Scientist: The target is a RimJ/RimL family protein N-acetyltransferase from Micrococcales: MTVTLVRLDLAGPDREALVALLSENAWPFHVDPRPTRRQAEEAVDAGAWGDEDHAAYWIDDDAHGRVGVVRLEDLTDPTPLFDLRVAEPFRGRGLGAEILTSLTRLVFETMPAVDRLEGQTREDNLPMLRTFRRAGWVKEAHYRRGWPVEGGEPLASVAYAILRQDWEDGTVTPVPWED

The starting antibody Fv, with heavy (HC) and light (LC) chains each numbered sequentially, is: VH: DVQLQESGPSLVKPSQTLSLTCSVTGDSLTSFVWSWIRKFPGNRLEYMGYVINSEYPRYNPSLKSRISITRDTSKNQYYLDLNSVTTEDTATYYCANDDLDYWGQGTLVTVSA VL: DIVLTQSPATLSVTPGNSVSLSCRASQSVNGFLHWYQQKSHESPRLLIKYATTLESGIPSRFRGRGRGTRFRLSINSVETEDFGMYFCQQDEEEPLTFGGGTKLEIK

Predicted complex (target, then binder):
Amino acid sequence: MTVTLVRLDLAGPDREALVALLSENAWPFHVDPRPTRRQAEEAVDAGAWGDEDHAAYWIDDDAHGRVGVVRLEDLTDPTPLFDLRVAEPFRGRGLGAEILTSLTRLVFETMPAVDRLEGQTREDNLPMLRTFRRAGWVKEAHYRRGWPVEGGEPLASVAYAILRQDWEDGTVTPVPWED
Amino acid sequence: DVQLQESGPSLVKPSQTLSLTCSVTGDSLTSFVWSWIRKFPGNRLEYMGYVINSEYPRYNPSLKSRISITRDTSKNQYYLDLNSVTTEDTATYYCANDDLDYWGQGTLVTVSA
Amino acid sequence: DIVLTQSPATLSVTPGNSVSLSCRASQSVNGFLHWYQQKSHESPRLLIKYATTLESGIPSRFRGRGRGTRFRLSINSVETEDFGMYFCQQDEEEPLTFGGGTKLEIK
Repeated sequence: MTVTLVRLDLAGPDREALVALLSENAWPFHVDPRPTRRQAEEAVDAGAWGDEDHAAYWIDDDAHGRVGVVRLEDLTDPTPLFDLRVAEPFRGRGLGAEILTSLTRLVFETMPAVDRLEGQTREDNLPMLRTFRRAGWVKEAHYRRGWPVEGGEPLASVAYAILRQDWEDGTVTPVPWED
Repeated sequence: DVQLQESGPSLVKPSQTLSLTCSVTGDSLTSFVWSWIRKFPGNRLEYMGYVINSEYPRYNPSLKSRISITRDTSKNQYYLDLNSVTTEDTATYYCANDDLDYWGQGTLVTVSA
Repeated sequence: DIVLTQSPATLSVTPGNSVSLSCRASQSVNGFLHWYQQKSHESPRLLIKYATTLESGIPSRFRGRGRGTRFRLSINSVETEDFGMYFCQQDEEEPLTFGGGTKLEIK
């Protein structure tokens, strides 16, 4: 009983399925919280969900079926970033930790040049911050006012990362903030 | 409708391994992260650790290498093993999901010679 | 480890009156502070998550507030079913820790 990450085939029916997922859900902690269908199509066609720098995977859960999508970004960089989107019916269930541990395994087993994987979220996305910690990720940055908010004051962006060596050893190496 | 039930021995001798089972009904183990908590005499609660999958357990450092938390999704159960127990491990043991909003009823385990 | 200090240790109240319970953290836990009720011979029950969010099924007479190091749980017009232990819990930093509890008892 596991989460399975399935590579999207954007030349086939996955293009329409992805466009539907992106445009039919609200994403309250993303820069574009309510993409239109046209905006989602434009992003997909521009390679934002699949090219030499991006890879996307369906998130299939044995118990609930297809619950969302995760995208890796900056694949040509030693530190890829990820973007996780769980569809509205499946939020608040604790799936995020299982998804992150599966993603971490995928990256470290299939991308030997990658030594760390990073994610960023808005400082008020408390469930996601907790998900990072549960999955063994460590807080590395607090970017004051780094996240624009429509109709409000900018919030901080917070960065968490997991290291290959910690993943291999089953350890959590802290950041030396006071050094 | 998620329900948790602890099972295992109520008495364990010092130096032995305390082994408990949590049986989950009403949902799949993959729907949540699963944890163990204990309550000592005197109402002190201690979070023991959690498991996401067999490769990603996380434990309270106070329990160091004595603790193991594992799961079996085919039985919809997860387990606590606590090695080398002493009388200081006497407590009521609870299983719970990671958000701590679903709890078992608790099982008292006494460590006594 | 983050220490959570709850006060008072015991609070006696006549049903119908309102109360406020305090939880203080040894360092900032931001909004990662949760409140539980535990009655005799029962398991803990989540009341408030993330300092202020009422858990589904919990009566609206319960209210949480606070951020950082100082938190309060308020109960407006205490009912007889509200008597028992109340614990705060933080998950800002591992290991997760609980406060020592406040006993709410009938006056």

Colleague: All structures and outcomes here are computed, not measured by experiment.

Scientist: Is changing HC Arg58 to Ile, HC Asp99 to Ser and LC Glu94 to Gln predicted to make the antibody bind better?

Colleague: The starting design, our template, has no reliable pose, so the old residues' contacts are unknown. No, this candidate is predicted to bind worse. It cannot be placed reliably either, so contacts offer no explanation.

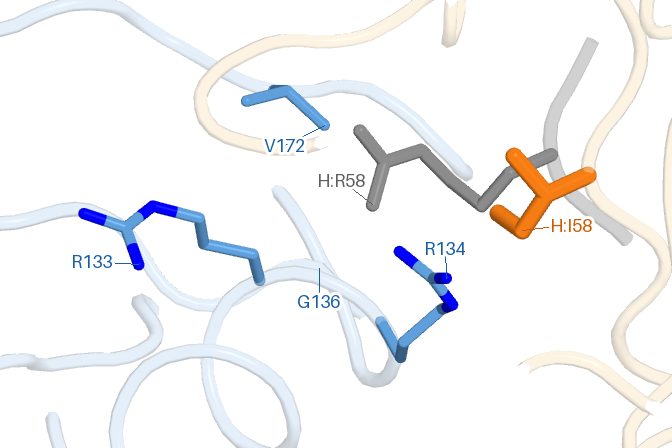
HC Arg58 to Ile, with the old side chain gray, the new one orange, and target Arg133, Arg134 and Gly136 blue. Here and below, any dashes link polar atoms that lie close in one sampled model; a bond that most other predictions lack is treated as absent in the text.

Scientist: Can you tell me whether the LC Glu92 to Trp candidate is expected to bind less or more avidly than the template?

Colleague: Less avidly, by prediction. It trades a negative charge for a bulky ring, but neither side chain has a partner we can identify.

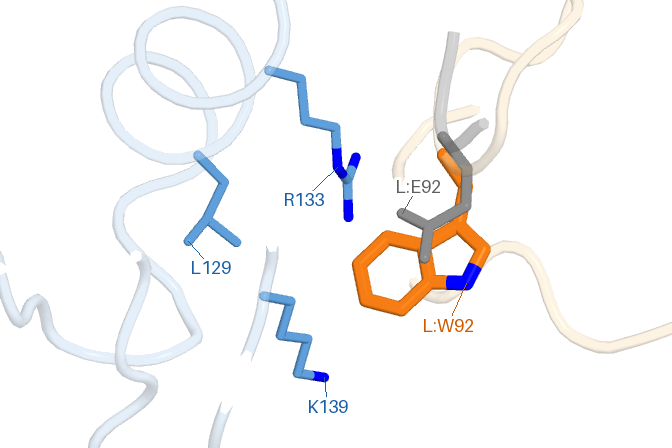
LC Glu92 to Trp, with target Leu129, Arg133 and Lys139.

Scientist: Is the candidate with HC Tyr50 to Leu and LC Asp91 to Glu predicted to be a poorer binder?

Colleague: Yes, it is modelled as a poorer binder. One change removes an aromatic ring and the other lengthens an acid. With the pose uncertain, I cannot say which matters.

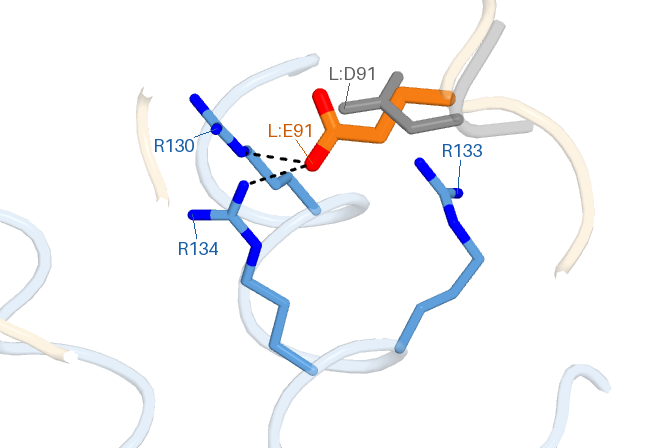
LC Asp91 to Glu, with target Arg130, Arg133 and Arg134.

Scientist: If the antibody carried HC Ser28 to Asp, would computed binding get stronger?

Colleague: No, it is expected to weaken instead. The first HC binding loop gains a negative charge, but no dependable pose shows what that charge meets.

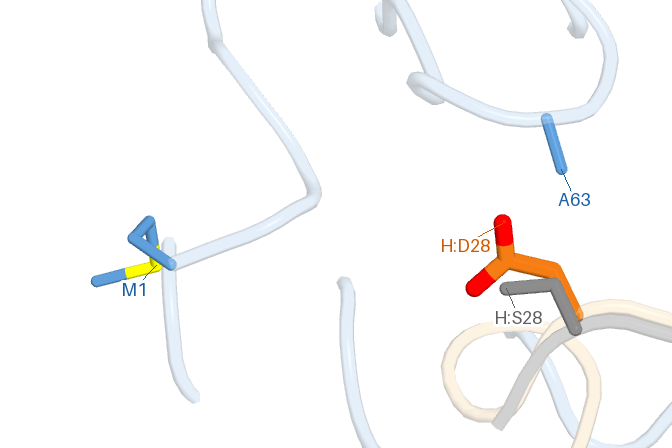
HC Ser28 to Asp, with target Met1 and Ala63.

Scientist: Do HC Asp27 to Leu and HC Tyr56 to Val improve modelled binding?

Colleague: No, predicted binding goes down. Both positions become more hydrophobic, and the antibody's placement remains too uncertain to suggest a cause.

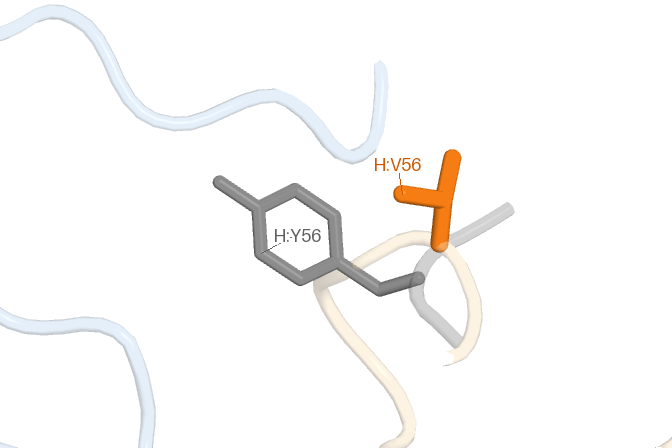
HC Tyr56 to Val, with the old binder laid onto the new pose and no target residue close enough to draw.

Scientist: With HC Arg58 to Gly and HC Asp98 to Arg, is it predicted to bind less or more avidly?

Colleague: Less avidly, as modelled. Removing one long side chain and reversing another's charge are both drastic, though there are no trustworthy contacts to implicate either.

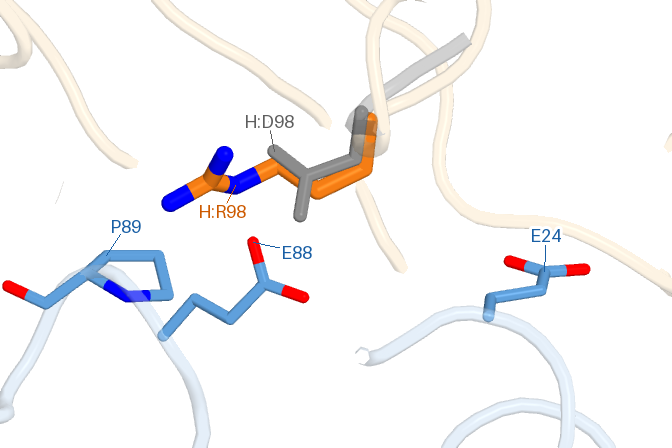
HC Asp98 to Arg, with the old binder laid onto the new pose, and target Glu24, Glu88 and Pro89.

Scientist: Is HC Ile52 to His expected to make a poorer binder?

Colleague: Yes, a poorer one by prediction. A polar ring replaces a hydrophobic side chain, with the pose still unresolved. The starting design remains the template.

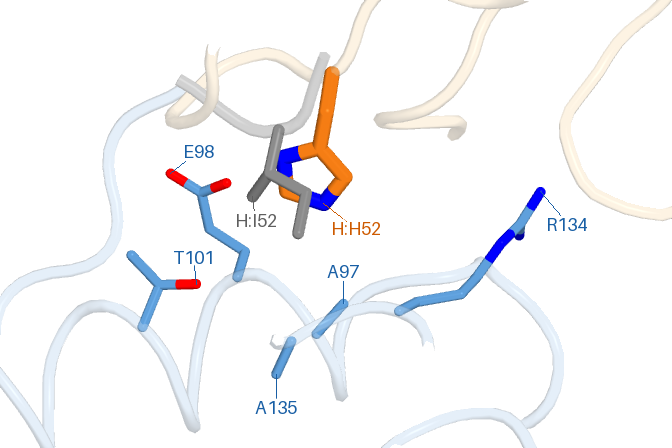
HC Ile52 to His, with target Ala97, Thr101 and Ala135.

Scientist: If it carried HC Thr30 to Ser, HC Tyr56 to Phe and LC Gly31 to Pro, would modelled binding get stronger?

Colleague: Yes, predicted binding gets far stronger, and a well-defined pose appears. HC Phe56 rests against target Thr101 and Ala135, LC Pro31 lies against target Leu126, and HC Ser30 grazes target Arg93. Losing the tyrosine hydroxyl may suit that small, largely nonpolar patch, and proline may stiffen the first LC loop, but no change can be credited separately. All three carry forward into the new template.

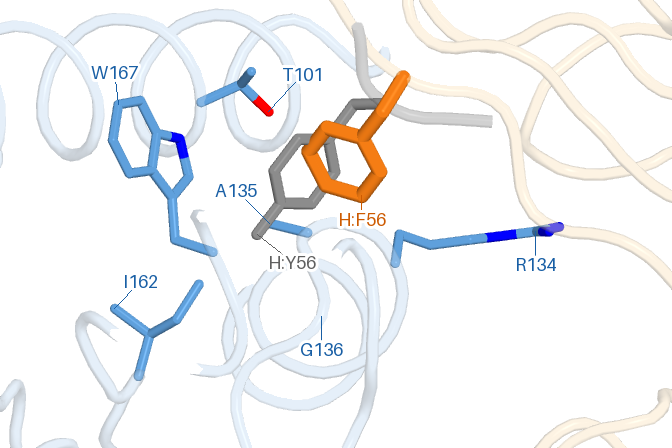
HC Tyr56 to Phe, with target Thr101, Ala135, Ile162 and Trp167.

Scientist: Are HC Ser31 to Lys and LC Tyr50 to Ala expected to make it bind better?

Colleague: In the template, HC Ser31 just brushes target Arg93, while LC Tyr50 leans on target Leu126 and Arg130. No, the candidate is predicted to bind far worse, and its pose becomes uncertain. Lysine may be repelled by the nearby arginine, and alanine cannot cover the surface that the ring does. Either could be responsible.

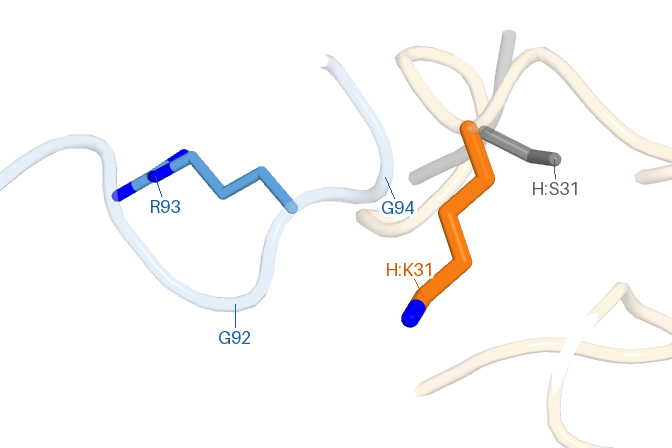
HC Ser31 to Lys, with target Gly92, Arg93 and Gly94.

Scientist: Is a candidate with HC Phe32 to Ile, HC Phe56 to Pro and HC Asp98 to Ile predicted to bind less or more avidly?

Colleague: HC Phe32 sits against target Met1, Leu95 and Glu98, and HC Phe56 against target Thr101 and Ala135. HC Asp98 holds target Arg130 and Arg134 through salt bridges and hydrogen bonds from its backbone. The candidate is computed to bind far less avidly, with no clear pose. Stripping out the rings and the acid probably costs both packing and charge pairing, in unknown shares.

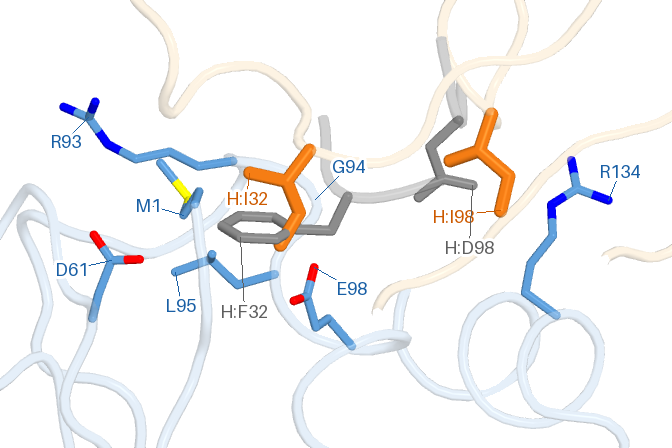
HC Phe32 to Ile and HC Asp98 to Ile, with target Met1, Arg93, Leu95, Glu98 and Arg134.

Scientist: Is it modelled as a poorer binder with HC Tyr50 to Glu, HC Phe56 to Lys and LC Phe32 to Gln?

Colleague: HC Tyr50 lies along target Arg134 and hydrogen bonds to its backbone. HC Phe56 covers target Thr101 and Ala135, and LC Phe32 spans target Leu126, Leu129, Arg130 and Arg133. Yes, it is predicted to be far poorer, and can no longer be placed reliably. All three changes swap rings for flexible polar side chains. Arginines offer packing surface as well as charge, which may be why rings suit this region.

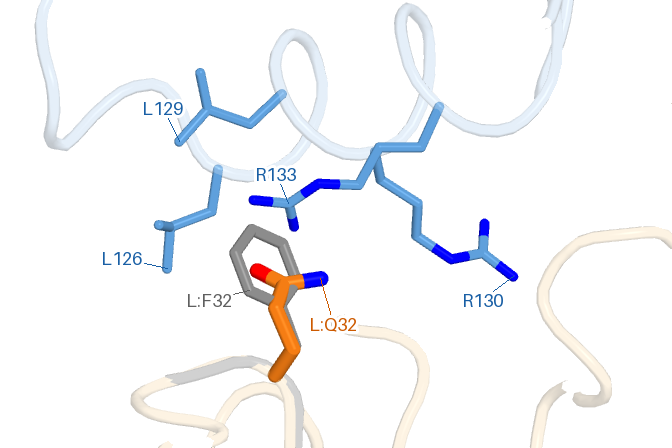
LC Phe32 to Gln, with the candidate laid onto the earlier design's pose, and target Leu126, Leu129, Arg130 and Arg133.

Scientist: If the template carried HC Asp99 to Pro, would computed binding get stronger?

Colleague: HC Asp99, in the third HC loop, forms a salt bridge with target Arg130. Yes, binding is predicted to strengthen, and this becomes the template. Proline now presses against that arginine. Elsewhere, LC Asp91 gains a salt bridge with target Arg134 and HC Glu55 settles against target Arg105, while the backbone of HC Asp98 loses its hydrogen bonds to target Arg130 and Arg134. Proline may reshape the loop so that the wider fit repays those losses.

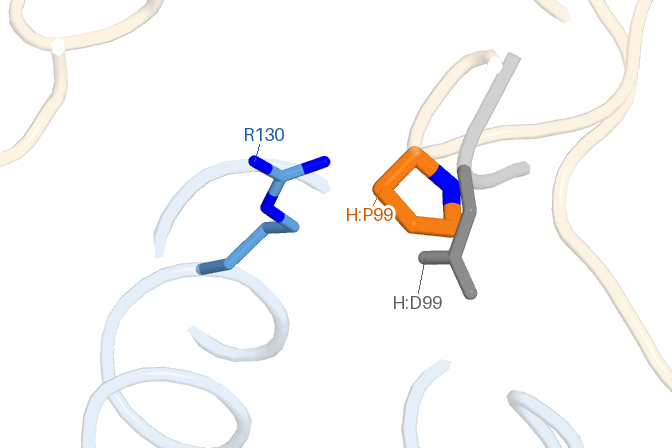
HC Asp99 to Pro, with target Arg130.

Scientist: Are HC Ser28 to Asp and HC Phe32 to Leu expected to improve binding?

Colleague: HC Ser28 skims target Ala63 and His64, and in this template HC Phe32 rests on target Arg93. No, predicted binding is far worse. HC Asp28 gains a hydrogen bond to target His64 and a salt bridge with Arg93, but HC Leu32 makes only glancing contact with target Arg93, Gly94, Leu95 and Glu98. HC Ser30 and HC Thr73 also lose their packing against target Thr2, and HC Ser30 its hydrogen bond to target Asp61. The ring may help seat this loop, although HC Ser28 to Asp also hurts the starting design on its own, so either change could contribute.

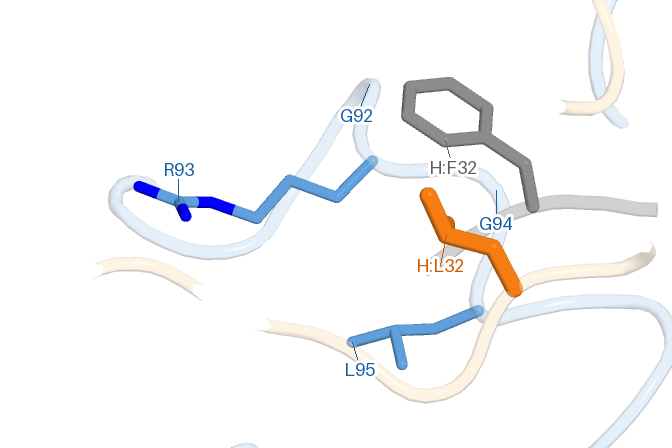
HC Phe32 to Leu, with target Arg93, Gly94 and Leu95.

Scientist: With HC Ser54 to Glu and LC Glu94 to Gln, is it expected to bind less or more avidly?

Colleague: HC Ser54 has no consistent partner, and LC Glu94 only grazes target Arg133 and Arg134. It is modelled to bind more avidly, so both changes enter the template. HC Glu54 hydrogen bonds to the backbone of target Met1, while LC Gln94 makes no lasting contact. Glutamate's longer reach is a plausible reason, but the two changes are not separated.

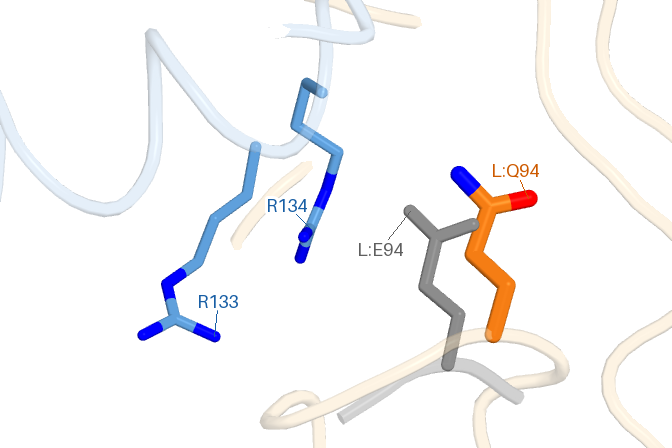
LC Glu94 to Gln, with target Arg133 and Arg134.

Scientist: Is the HC Phe56 to Leu candidate computed to be a poorer binder than the template?

Colleague: HC Phe56 still covers target Thr101 and Ala135. Yes, it is predicted to be poorer, so phenylalanine stays. Leucine only just reaches target Thr101 and loses Ala135. This single change suggests that hydrophobicity is not enough, and that the ring's size and flat shape matter.

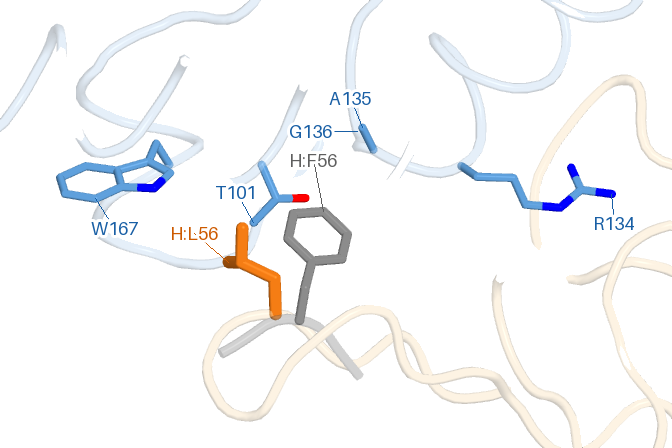
HC Phe56 to Leu, with target Thr101, Ala135 and Trp167.

Scientist: Which design is best overall?

Colleague: The one carrying HC Thr30 to Ser, HC Ser54 to Glu, HC Tyr56 to Phe, HC Asp99 to Pro, LC Gly31 to Pro and LC Glu94 to Gln. It has a confidently modelled interface and is predicted to bind far better than the start. Its sequence is: VH: DVQLQESGPSLVKPSQTLSLTCSVTGDSLSSFVWSWIRKFPGNRLEYMGYVINEEFPRYNPSLKSRISITRDTSKNQYYLDLNSVTTEDTATYYCANDPLDYWGQGTLVTVSA VL: DIVLTQSPATLSVTPGNSVSLSCRASQSVNPFLHWYQQKSHESPRLLIKYATTLESGIPSRFRGRGRGTRFRLSINSVETEDFGMYFCQQDEEQPLTFGGGTKLEIK

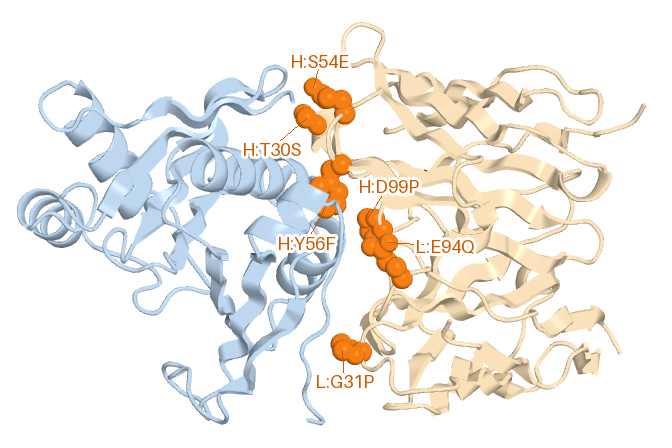
The whole final complex, with the target pale blue, the binder pale orange and side chains that differ from the start as orange spheres.

Scientist: What does this target want from a binder?

Colleague: The predictions favor acids and rings around the target's helical stretch from Leu126 to Ala135. HC Asp98 pairs with target Arg134, LC Asp91 with Arg130 and Arg134, and LC Glu92 with Arg133. HC Tyr50, LC Phe32 and LC Tyr50 supply aromatic packing, joined by HC Pro99 and LC Pro31. Over target Thr101 and Ala135, they favor hydrophobic HC Ile52 and the ring of HC Phe56.

Around that core, HC Phe32 and HC Asp27 engage target Arg93, small polar HC Ser30 bonds to target Asp61, and HC Glu54 and HC Glu55 reach target Met1 and Arg105 respectively.

The predictions argue against replacing the interface rings with smaller or polar side chains, though only HC Phe56 to Leu tests this alone. They also caution against judging by salt bridges: a candidate can gain one and fare far worse, while at HC position 99 they favor proline's packing over aspartate's charge.